# Reshaping a nanobody against THAP4

Our target was the peroxynitrite isomerase THAP4: MEPLQMSPVVEPLSWMLGTWLSDPPGAGTFPTLQPFQYLEEAHISHVGQPMLNFSFNSFHPDTRKPMHRECGFIRLKPDSNKVAFVSAQNTGIVEVEEGEVNGQELCIASHSISRISFAKGPHVEQITRKFRLNSEGKLEQTVSMATTTQPMSQHLHVTYRKVTP

Our starting binder was this nanobody: EVQLQASGGGLVQAGGSLRLSCAASGSIFDDYEVAWYRQSPGKERELVAKSFLGVTNYADSVKGRFTISNDAAKNTVDLQMNSLKPEDTAVYYCNALDLSGGRYRTPEDQVWGQGTQVTVSS

Modelled complex:
């Protein structure tokens, strides 16, 4: 089977493609919580459709036990810089974020959030994300979050290095 | 819901030893990261030691002097404190963080015990 050609529609997001490993470990914070670290692998790929596939898989820094997992699609509106980010998380949250790509920076914010009926509270009410390819060729992700009990604040930040096959 | 009860604090001379114990109302060893924190007056609460699935970590200031251990028969998390210094004076808190939910840490995943005072006289 021949390799699938990337859709021209998602070319503005091509800088995100690859397998990415946290280096150093990601940093987590939240009000009333001691700062913590996490390991994360991000896989961002395509199959020739006008979208990217992604998965983010985190691990406990000491034991490597699997922790957060989410996957979905990143879509770009044709002839535009408008982006939709569609995600399902192992926490039972399903969410759509929308925003814009400018150069090698993607900024998105929650458009809708749904959750399974038995998800633990407090519930996530808002999410924003920023992805950026920095001058060292590393991918950065910053996540901010608001819940029913806490206003918006930065929650996660990670820098990934690209794995070369 | 797991509840934690810390005990074992007290007054001790510098160079002495104390053993703190944190009793849990339910099983905490397979899915919880357990920890001891301490807080001195005017300072932020700081991690002293933690354990998850047999892997332990310690603050640099206590390495070689303190040992965190689990007692499955008593369902406790203990902190053995040796070679105590006046700088170890603090309220000590045990903590259990539920990692079974498969998410990043949030404050709602943790349970705190009440503090136990440790005072080290010179």
């Amino acid at each position: 089977m021949e390799p699938l050609q990337m859709s021209p529609v998602v070319e503005p997001l091509s800088w995100m493609l690859g397998t990415w490993l946290s280096d150093p470990p990601g940093a987590g914070t939240f009000p009333t919580l001691q700062p913590f670290q996490y390991l994360e692998e991000a896989h961002i790929s395509h199959v020739g459709q006008p979208m990217l596939n992604f998965s983010f898989n985190s691990f406990h820094p000491d034991t490597r036990k699997p922790m957060h997992r989410e996957c979905g699609f990143i879509r770009l509106k044709p002839d535009s810089n408008k982006v939709a980010f569609v995600s399902a998380q192992n926490t039972g949250i399903v969410e759509v974020e929308e925003g814009e790509v400018n150069g090698q920076e993607l900024c998105i914010a929650s458009h809708s959030i749904s959750r399974i009926s038995f998800a633990k509270g407090p519930h996530v009410e808002q999410i924003t994300r920023k992805f950026r390819l920095n001058s060292e060729g590393k991918l950065e992700q910053t996540v901010s979050m608001a819940t029913t009990t806490q206003p918006m604040s930065q929650h996660l930040h990670v820098t990934y290095r690209k794995v070369t096959p | 819901e797991v509840q934690l009860q810390a005990s074992g604090g007290g007054l001790v001379q510098a160079g002495g030893s104390l053993r703190l114990s944190c009793a849990a109302s339910g099983s905490i060893f397979d899915d919880y990261e357990v920890a001891w924190y301490r807080q001195s007056p005017g300072k932020e609460r700081e991690l002293v030691a933690k354990s998850f699935l047999g892997v332990t970590n310690y603050a640099d200031s206590v390495k070689g002097r303190f040992t965190i251990s689990n007692d499955a028969a008593k369902n406790t998390v203990d902190l053995q404190m040796n070679s105590l210094k006046p700088e170890d004076t603090a309220v000590y808190y045990c903590n259990a963080l539920d990692l079974s939910g498969g998410r990043y840490r949030t404050p709602e995943d943790q349970v705190w015990g009440q503090g136990t005072q440790v005072t080290v006289s010179s």

Let's begin with the site. The binder's CDR3 loop lay against target strands carrying F36, Y38, E40, H68 and L156, and reached the loops around them. CDR1 and CDR2 met a polar target loop bearing H60, D62, T63 and K65.

Every structure here was computed, and every verdict on binding came from a prediction about the interface rather than a measurement. Numbering runs sequentially along each chain, with no antibody scheme. Each design made substitutions in the best binder so far, which we'll call the reference.

## 1. E33->T and R103->A

In CDR1, E33 hydrogen-bonded to target H60 and sat near the like-charged D62. In CDR3, R103 rested against target T91. Replacing both was predicted to diminish binding sharply, so the starting sequence remained the reference. No reliable pose emerged, and we could not divide the blame.

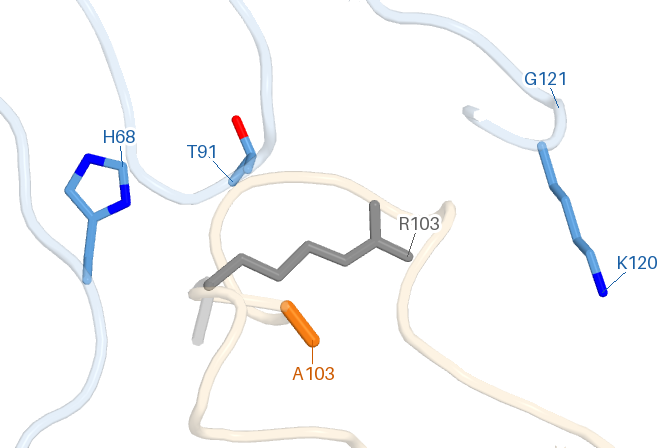
R103->A near target H68, T91, K120 and G121, with the old side chain gray, the new one orange and target residues blue. In every panel, a dashed line is a polar contact in that particular model; the text goes by what most predictions agree on, which may be fewer bonds.

## 2. N57->K

N57, in CDR2, only grazed target D62. Lysine was predicted to boost binding, and this design became the reference. K57 lay against D62 and formed a salt bridge with it, so the gain probably came from a longer, positive side chain reaching that acid.

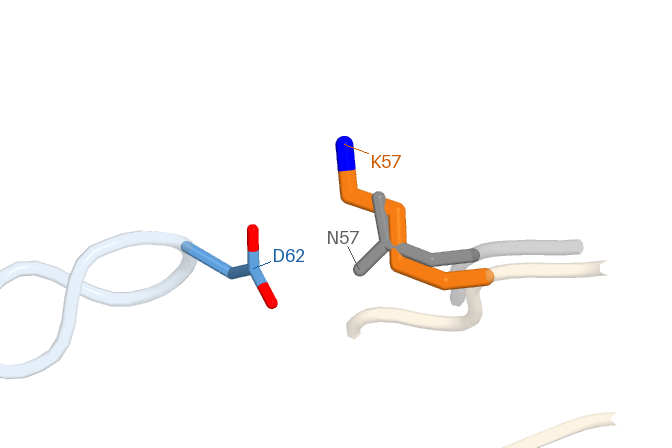
N57->K beside target D62.

## 3. R103->F

Back in CDR3, R103 touched target T91 and hydrogen-bonded to the backbone of G121, though it sat near the positive K120. Phenylalanine was predicted to diminish binding severely and was dropped. The binder could no longer be placed with confidence. Perhaps a rigid ring fitted poorly where a flexible arginine had found room.

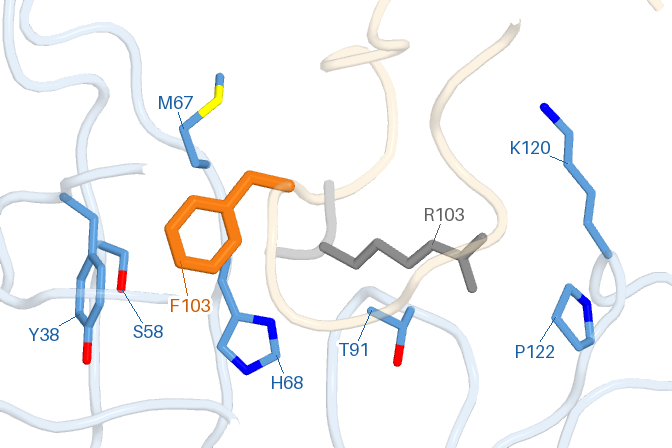
R103->F among target Y38, H68, T91 and K120.

## 4. G102->Y and R103->Y

Alongside R103 and its contacts with target T91 and G121, the binder's G102 used its backbone to hydrogen-bond to target H68 and N90. The two tyrosines were predicted to diminish binding greatly, and neither was kept. There was no trustworthy pose to inspect, although crowding of this stretch of CDR3 seemed plausible.

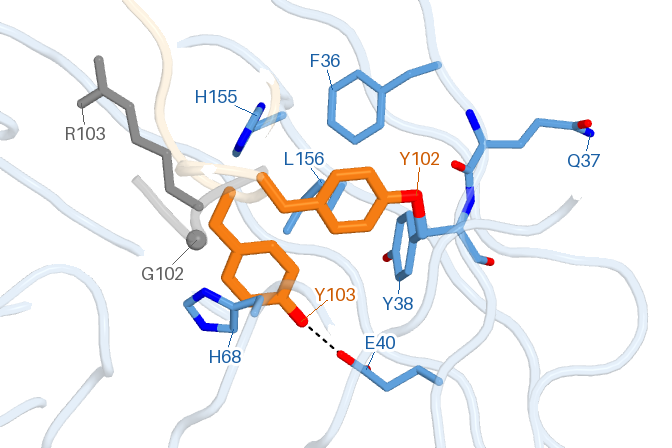
G102->Y and R103->Y near target F36, Y38, E40 and H68.

## 5. Y104->F

Y104 of CDR3 nestled among target F36, Y38, S58, H68, H155 and L156, and hydrogen-bonded to E40. Removing its hydroxyl was predicted to leave binding about the same, so the reference stood.

The ring shifted toward target Q89, I127, V143 and M145, while binder R103 left target T91 for a salt bridge with E40. Gains and losses in this rearrangement may have cancelled.

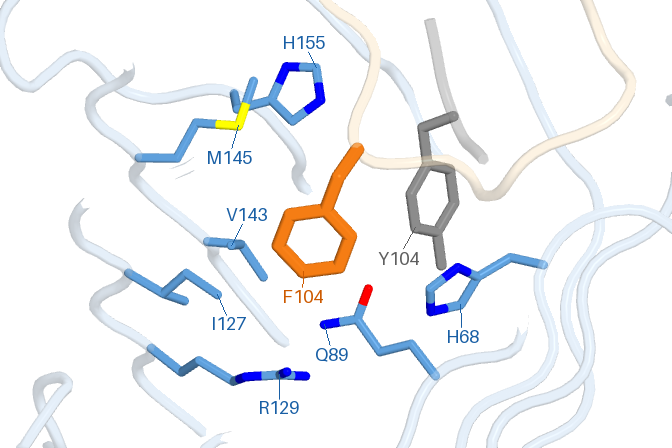
Y104->F with target H68, Q89, I127, V143, M145 and H155.

## 6. G102->L and Y104->F

This design altered both G102, whose backbone bonded to target H68 and N90, and Y104, the partner of target E40. It was predicted to diminish binding steeply and was set aside, with no dependable pose. Since Y104->F alone had been neutral, leucine was the likely problem, at least in this pairing.

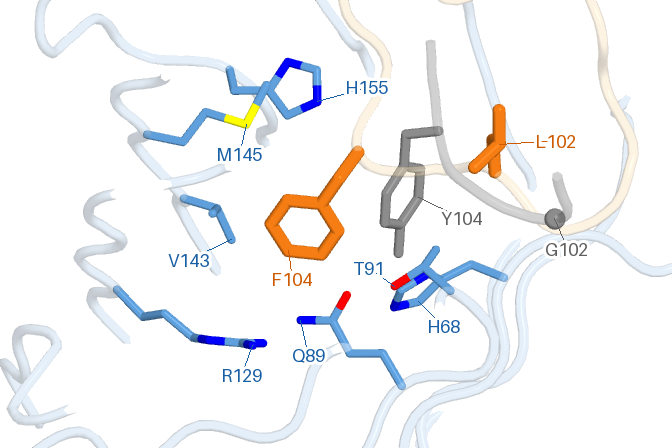
G102->L and Y104->F near target H68, Q89, T91 and M145.

## 7. R105->P

R105, in CDR3, leaned on target F36. Here proline was predicted to boost binding, and it joined the reference. P105 touched target L33 as well as F36, and binder T106 met target P122, although binder E108 lost a hydrogen bond to target T149. Proline's compact ring probably suited this nonpolar patch and may have steadied the loop.

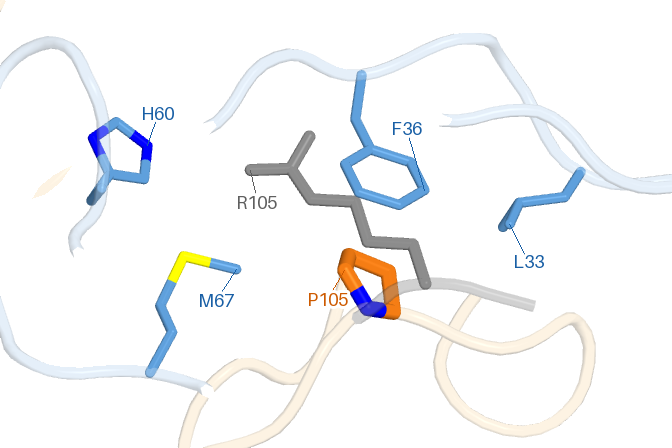
R105->P with target L33, F36, H60 and M67.

## 8. V55->Y

In CDR2, V55 sat against target T63. Tyrosine was predicted to diminish binding, so valine stayed. Y55 instead touched target D62 and hydrogen-bonded to it. That bond apparently did not repay the loss of a small side chain's fit against T63.

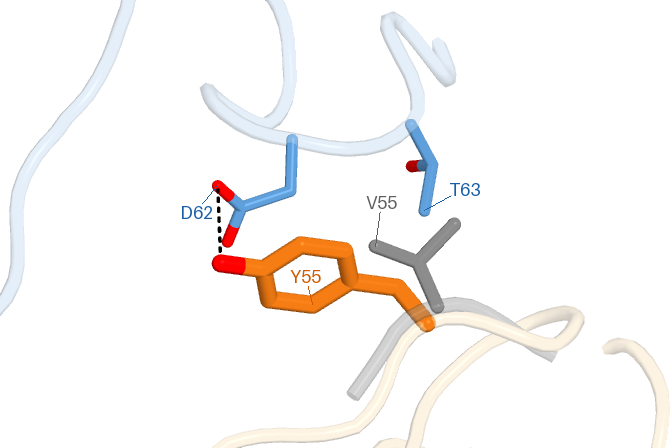
V55->Y beside target D62 and T63.

## 9. L53->H and L99->R

L53 of CDR2 lay across target T63 and K65, while L99 of CDR3 just brushed target H60. Together, the substitutions were predicted to diminish binding markedly and were discarded. R99 gained a hydrogen bond to target H60, but H53 scarcely reached leucine's former partners. Lost packing may have mattered, though neither change was tested alone.

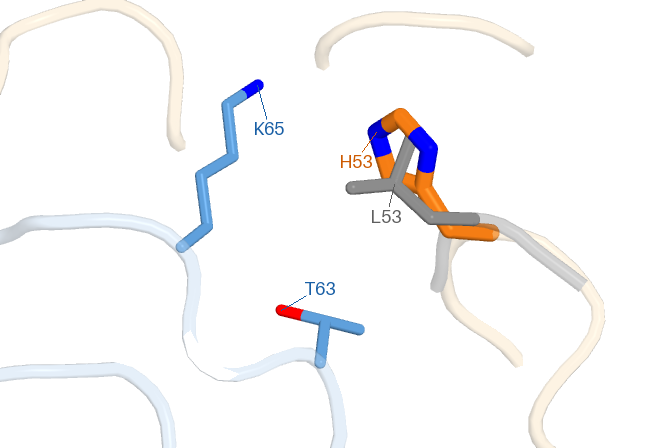
L53->H beside target T63 and K65.

## 10. R103->G and Y104->K

R103 still touched target T91, bonded to G121 and pressed against the like-charged K120. Y104 occupied the target's aromatic pocket, bonded to E40. This pair of substitutions was predicted to boost binding, giving us a new reference.

K104 kept contact with target F36, Y38, H68 and L156 and formed a salt bridge with E40. G103 made only light contact, and binder G102 regained its backbone bond to target H68. The new charge pair, relief of repulsion or a freer backbone could each have helped.

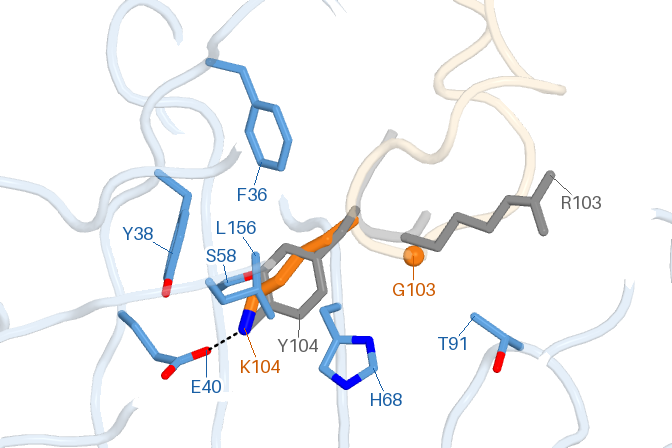
R103->G and Y104->K among target F36, Y38, E40, H68 and T91.

## 11. L53->N and G103->N

L53 covered target T63 and K65, whereas G103 merely skimmed target M67, H68, N90 and T91. Asparagine at both positions was predicted to diminish binding substantially, and the reference held. N103 settled against target T91, but N53 largely lost its contacts. As with histidine, a polar replacement for leucine was a suspect, without being isolated.

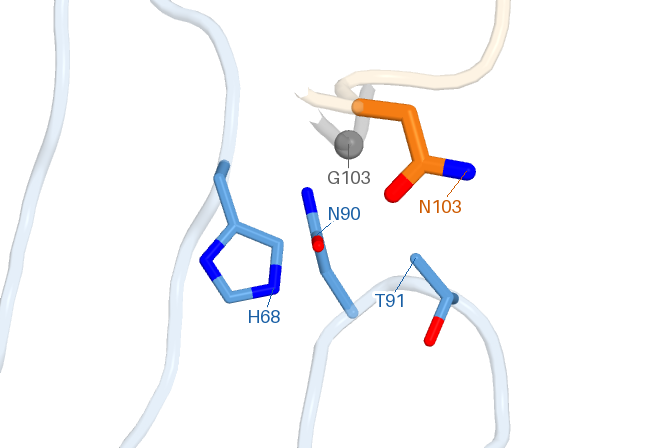
G103->N near target H68, N90 and T91.

## 12. K104->F and T106->M

K104 paired with target E40 in the pocket, and nearby T106 hardly reached target L33, M145 and H155. The two hydrophobic replacements were predicted to boost binding, and both were carried forward.

F104 fitted against target F36, Y38, S58, H68 and L156, while M106 met target M145. The binder's G103 gained a backbone bond to target M67, as G102 lost its bonds and D98 lost a salt bridge to target K120. Nonpolar packing may have outweighed the polar losses, including the E40 bridge, but the credit belonged to the pair.

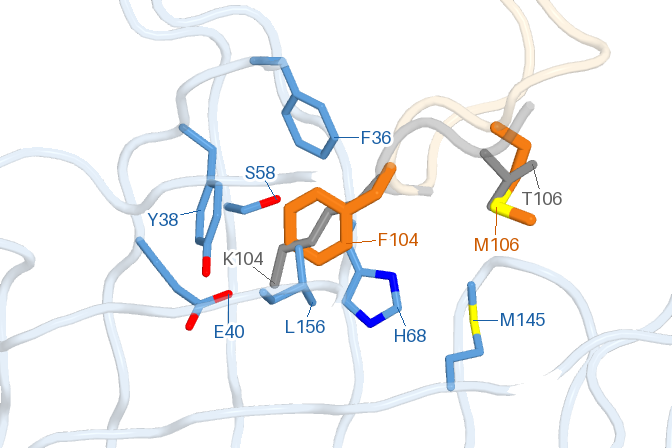
K104->F and T106->M with target F36, Y38, E40, H68 and M145.

## 13. F52->W and L53->P

In CDR2, F52 spanned target H60, T63 and K65, sharing the latter two with L53. Changing both was predicted to diminish binding heavily, so neither change survived. W52 held only target T63, and P53 made no lasting contact. The larger ring, the constrained backbone or both may have spoiled the fit.

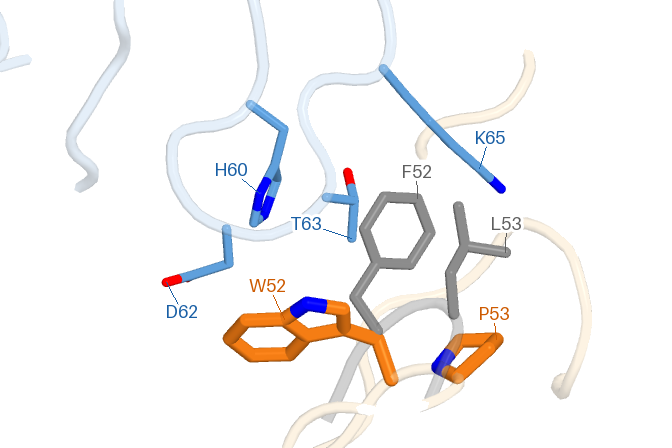
F52->W and L53->P near target H60, D62, T63 and K65.

## 14. G102->V

By now, G102 only lightly touched target M67 and N90. Valine was predicted to make little difference to binding, and glycine remained. V102 rested on target N90, while elsewhere the binder gained a salt bridge to target D62 and lost one to K65. Evidently this version of CDR3 could accommodate a modest side chain here.

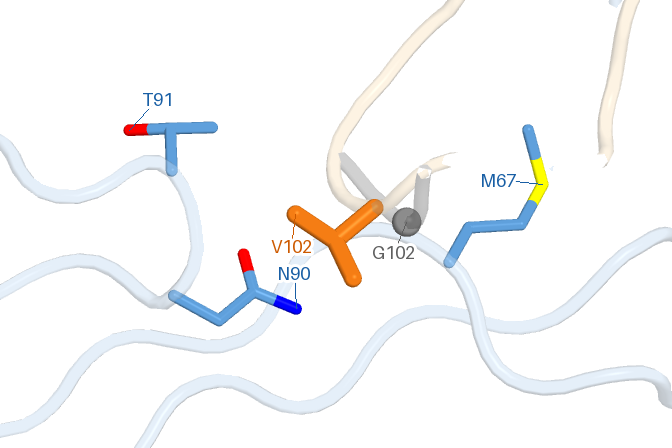
G102->V with target M67, N90 and T91.

## 15. F52->Q and G102->H

F52 lay over target H60, T63 and K65, and G102 sat at the edge of target M67 and N90. This combination was predicted to diminish binding and was not adopted. Q52 hydrogen-bonded to target T63 but gave up the ring's other partners. H102 made backbone bonds to target H68 and N90, while binder G103 lost its bond to target M67. The new bonds seemingly fell short of replacing what was lost.

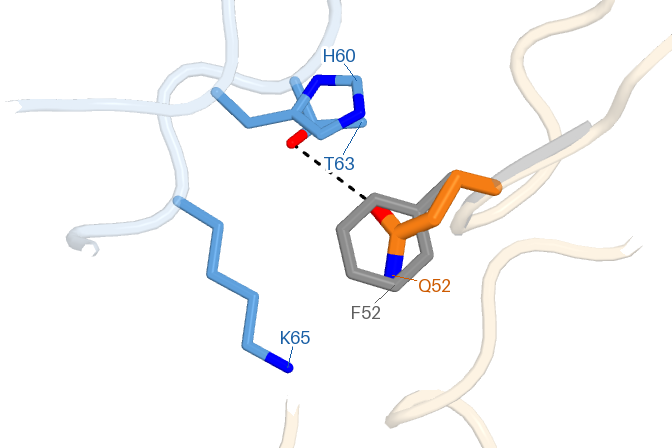
F52->Q beside target H60, T63 and K65.

## 16. P105->V

P105 in CDR3 now contacted target F36 and M67. Valine was predicted to diminish binding by a wide margin, so proline stayed. V105 touched target L33 and F36, and binder Q110 lost its hydrogen bond to the backbone of target Q34. Since valine was also small and nonpolar, proline's advantage over both it and arginine probably lay in shaping the loop.

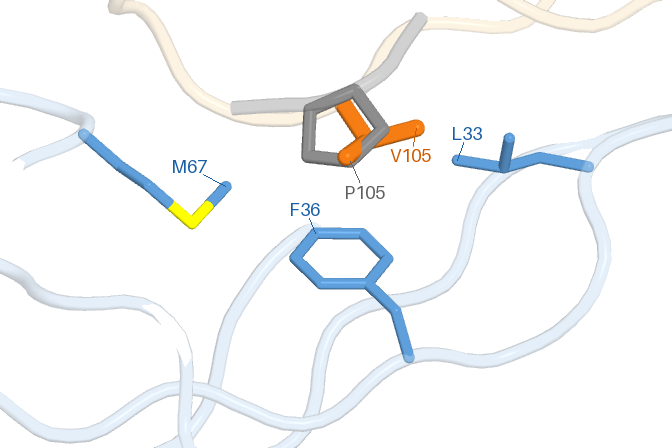
P105->V with target L33, F36 and M67.

## 17. D31->S

D31, in CDR1, formed a salt bridge with target K65. With serine, predicted binding was essentially unchanged, and the reference was retained. S31 found no stable partner, suggesting that the bridge had contributed little, as often happens when water competes for surface charges.

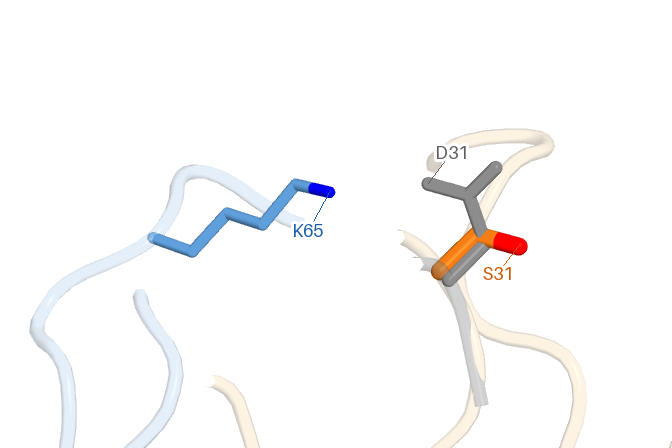
D31->S beside target K65.

## 18. L99->G and P107->L

Within CDR3, L99 made glancing contact with target H60 and K65, and P107 sat against target F30 and L33. Replacing them was predicted to diminish binding strongly, leaving the reference in place. G99 made a backbone bond to target K65, L107 moved to target T32, and binder Q110 again lost its bond to target Q34. Adding a glycine while removing a proline may have loosened the loop.

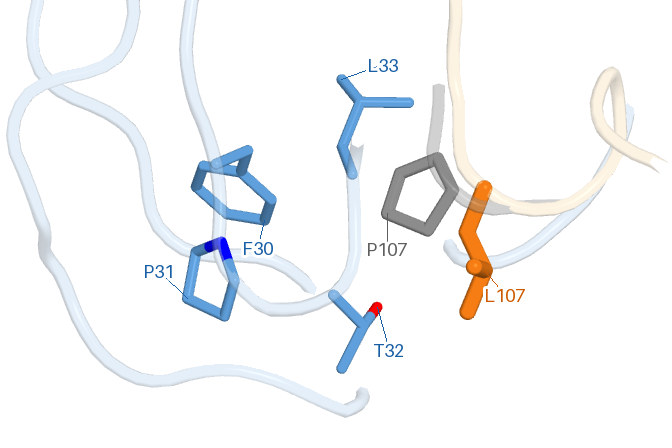
P107->L near target F30, P31, T32 and L33.

## The resulting nanobody

Design 12 was the best overall, with far better predicted binding than the start. It carried N57->K, R103->G, Y104->F, R105->P and T106->M.

Here is its sequence: EVQLQASGGGLVQAGGSLRLSCAASGSIFDDYEVAWYRQSPGKERELVAKSFLGVTKYADSVKGRFTISNDAAKNTVDLQMNSLKPEDTAVYYCNALDLSGGGFPMPEDQVWGQGTQVTVSS

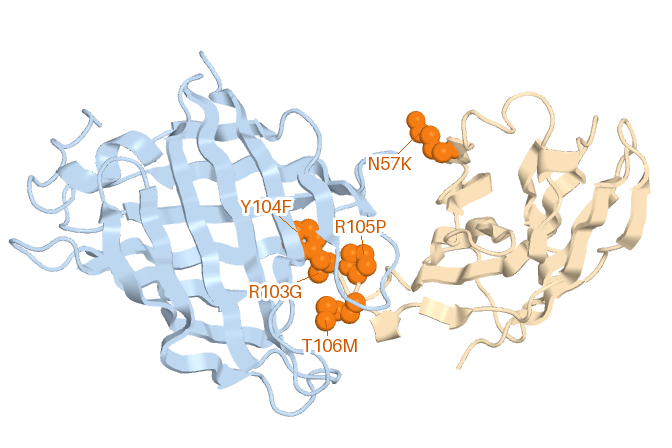
The whole final complex, with the target pale blue, the binder pale orange and side chains that differ from the start as orange spheres.

So what did this target want from a binder? In CDR3, the predictions favored a side chain at 104 that filled the pocket lined by target F36, Y38, H68 and L156. Tyrosine and lysine both fitted, but the best combination placed phenylalanine there, with glycine at 103 and methionine at 106 reaching target M145. Proline was favored at 105 and, on less direct evidence, at 107.

In CDR2, the predictions favored a positive charge at 57 facing target D62, with the nonpolar F52, L53 and V55 covering the target loop around T63. The binder's D31 salt bridge appeared dispensable.

The predictions argued against aromatic rings at 103, tyrosine at 55 and giving up either CDR3 proline. Large residues at 102 and replacements at 52 or 53 also fared poorly, though only paired substitutions tested them. Across the site, designs that traded close packing for a new hydrogen bond were generally predicted to bind less well.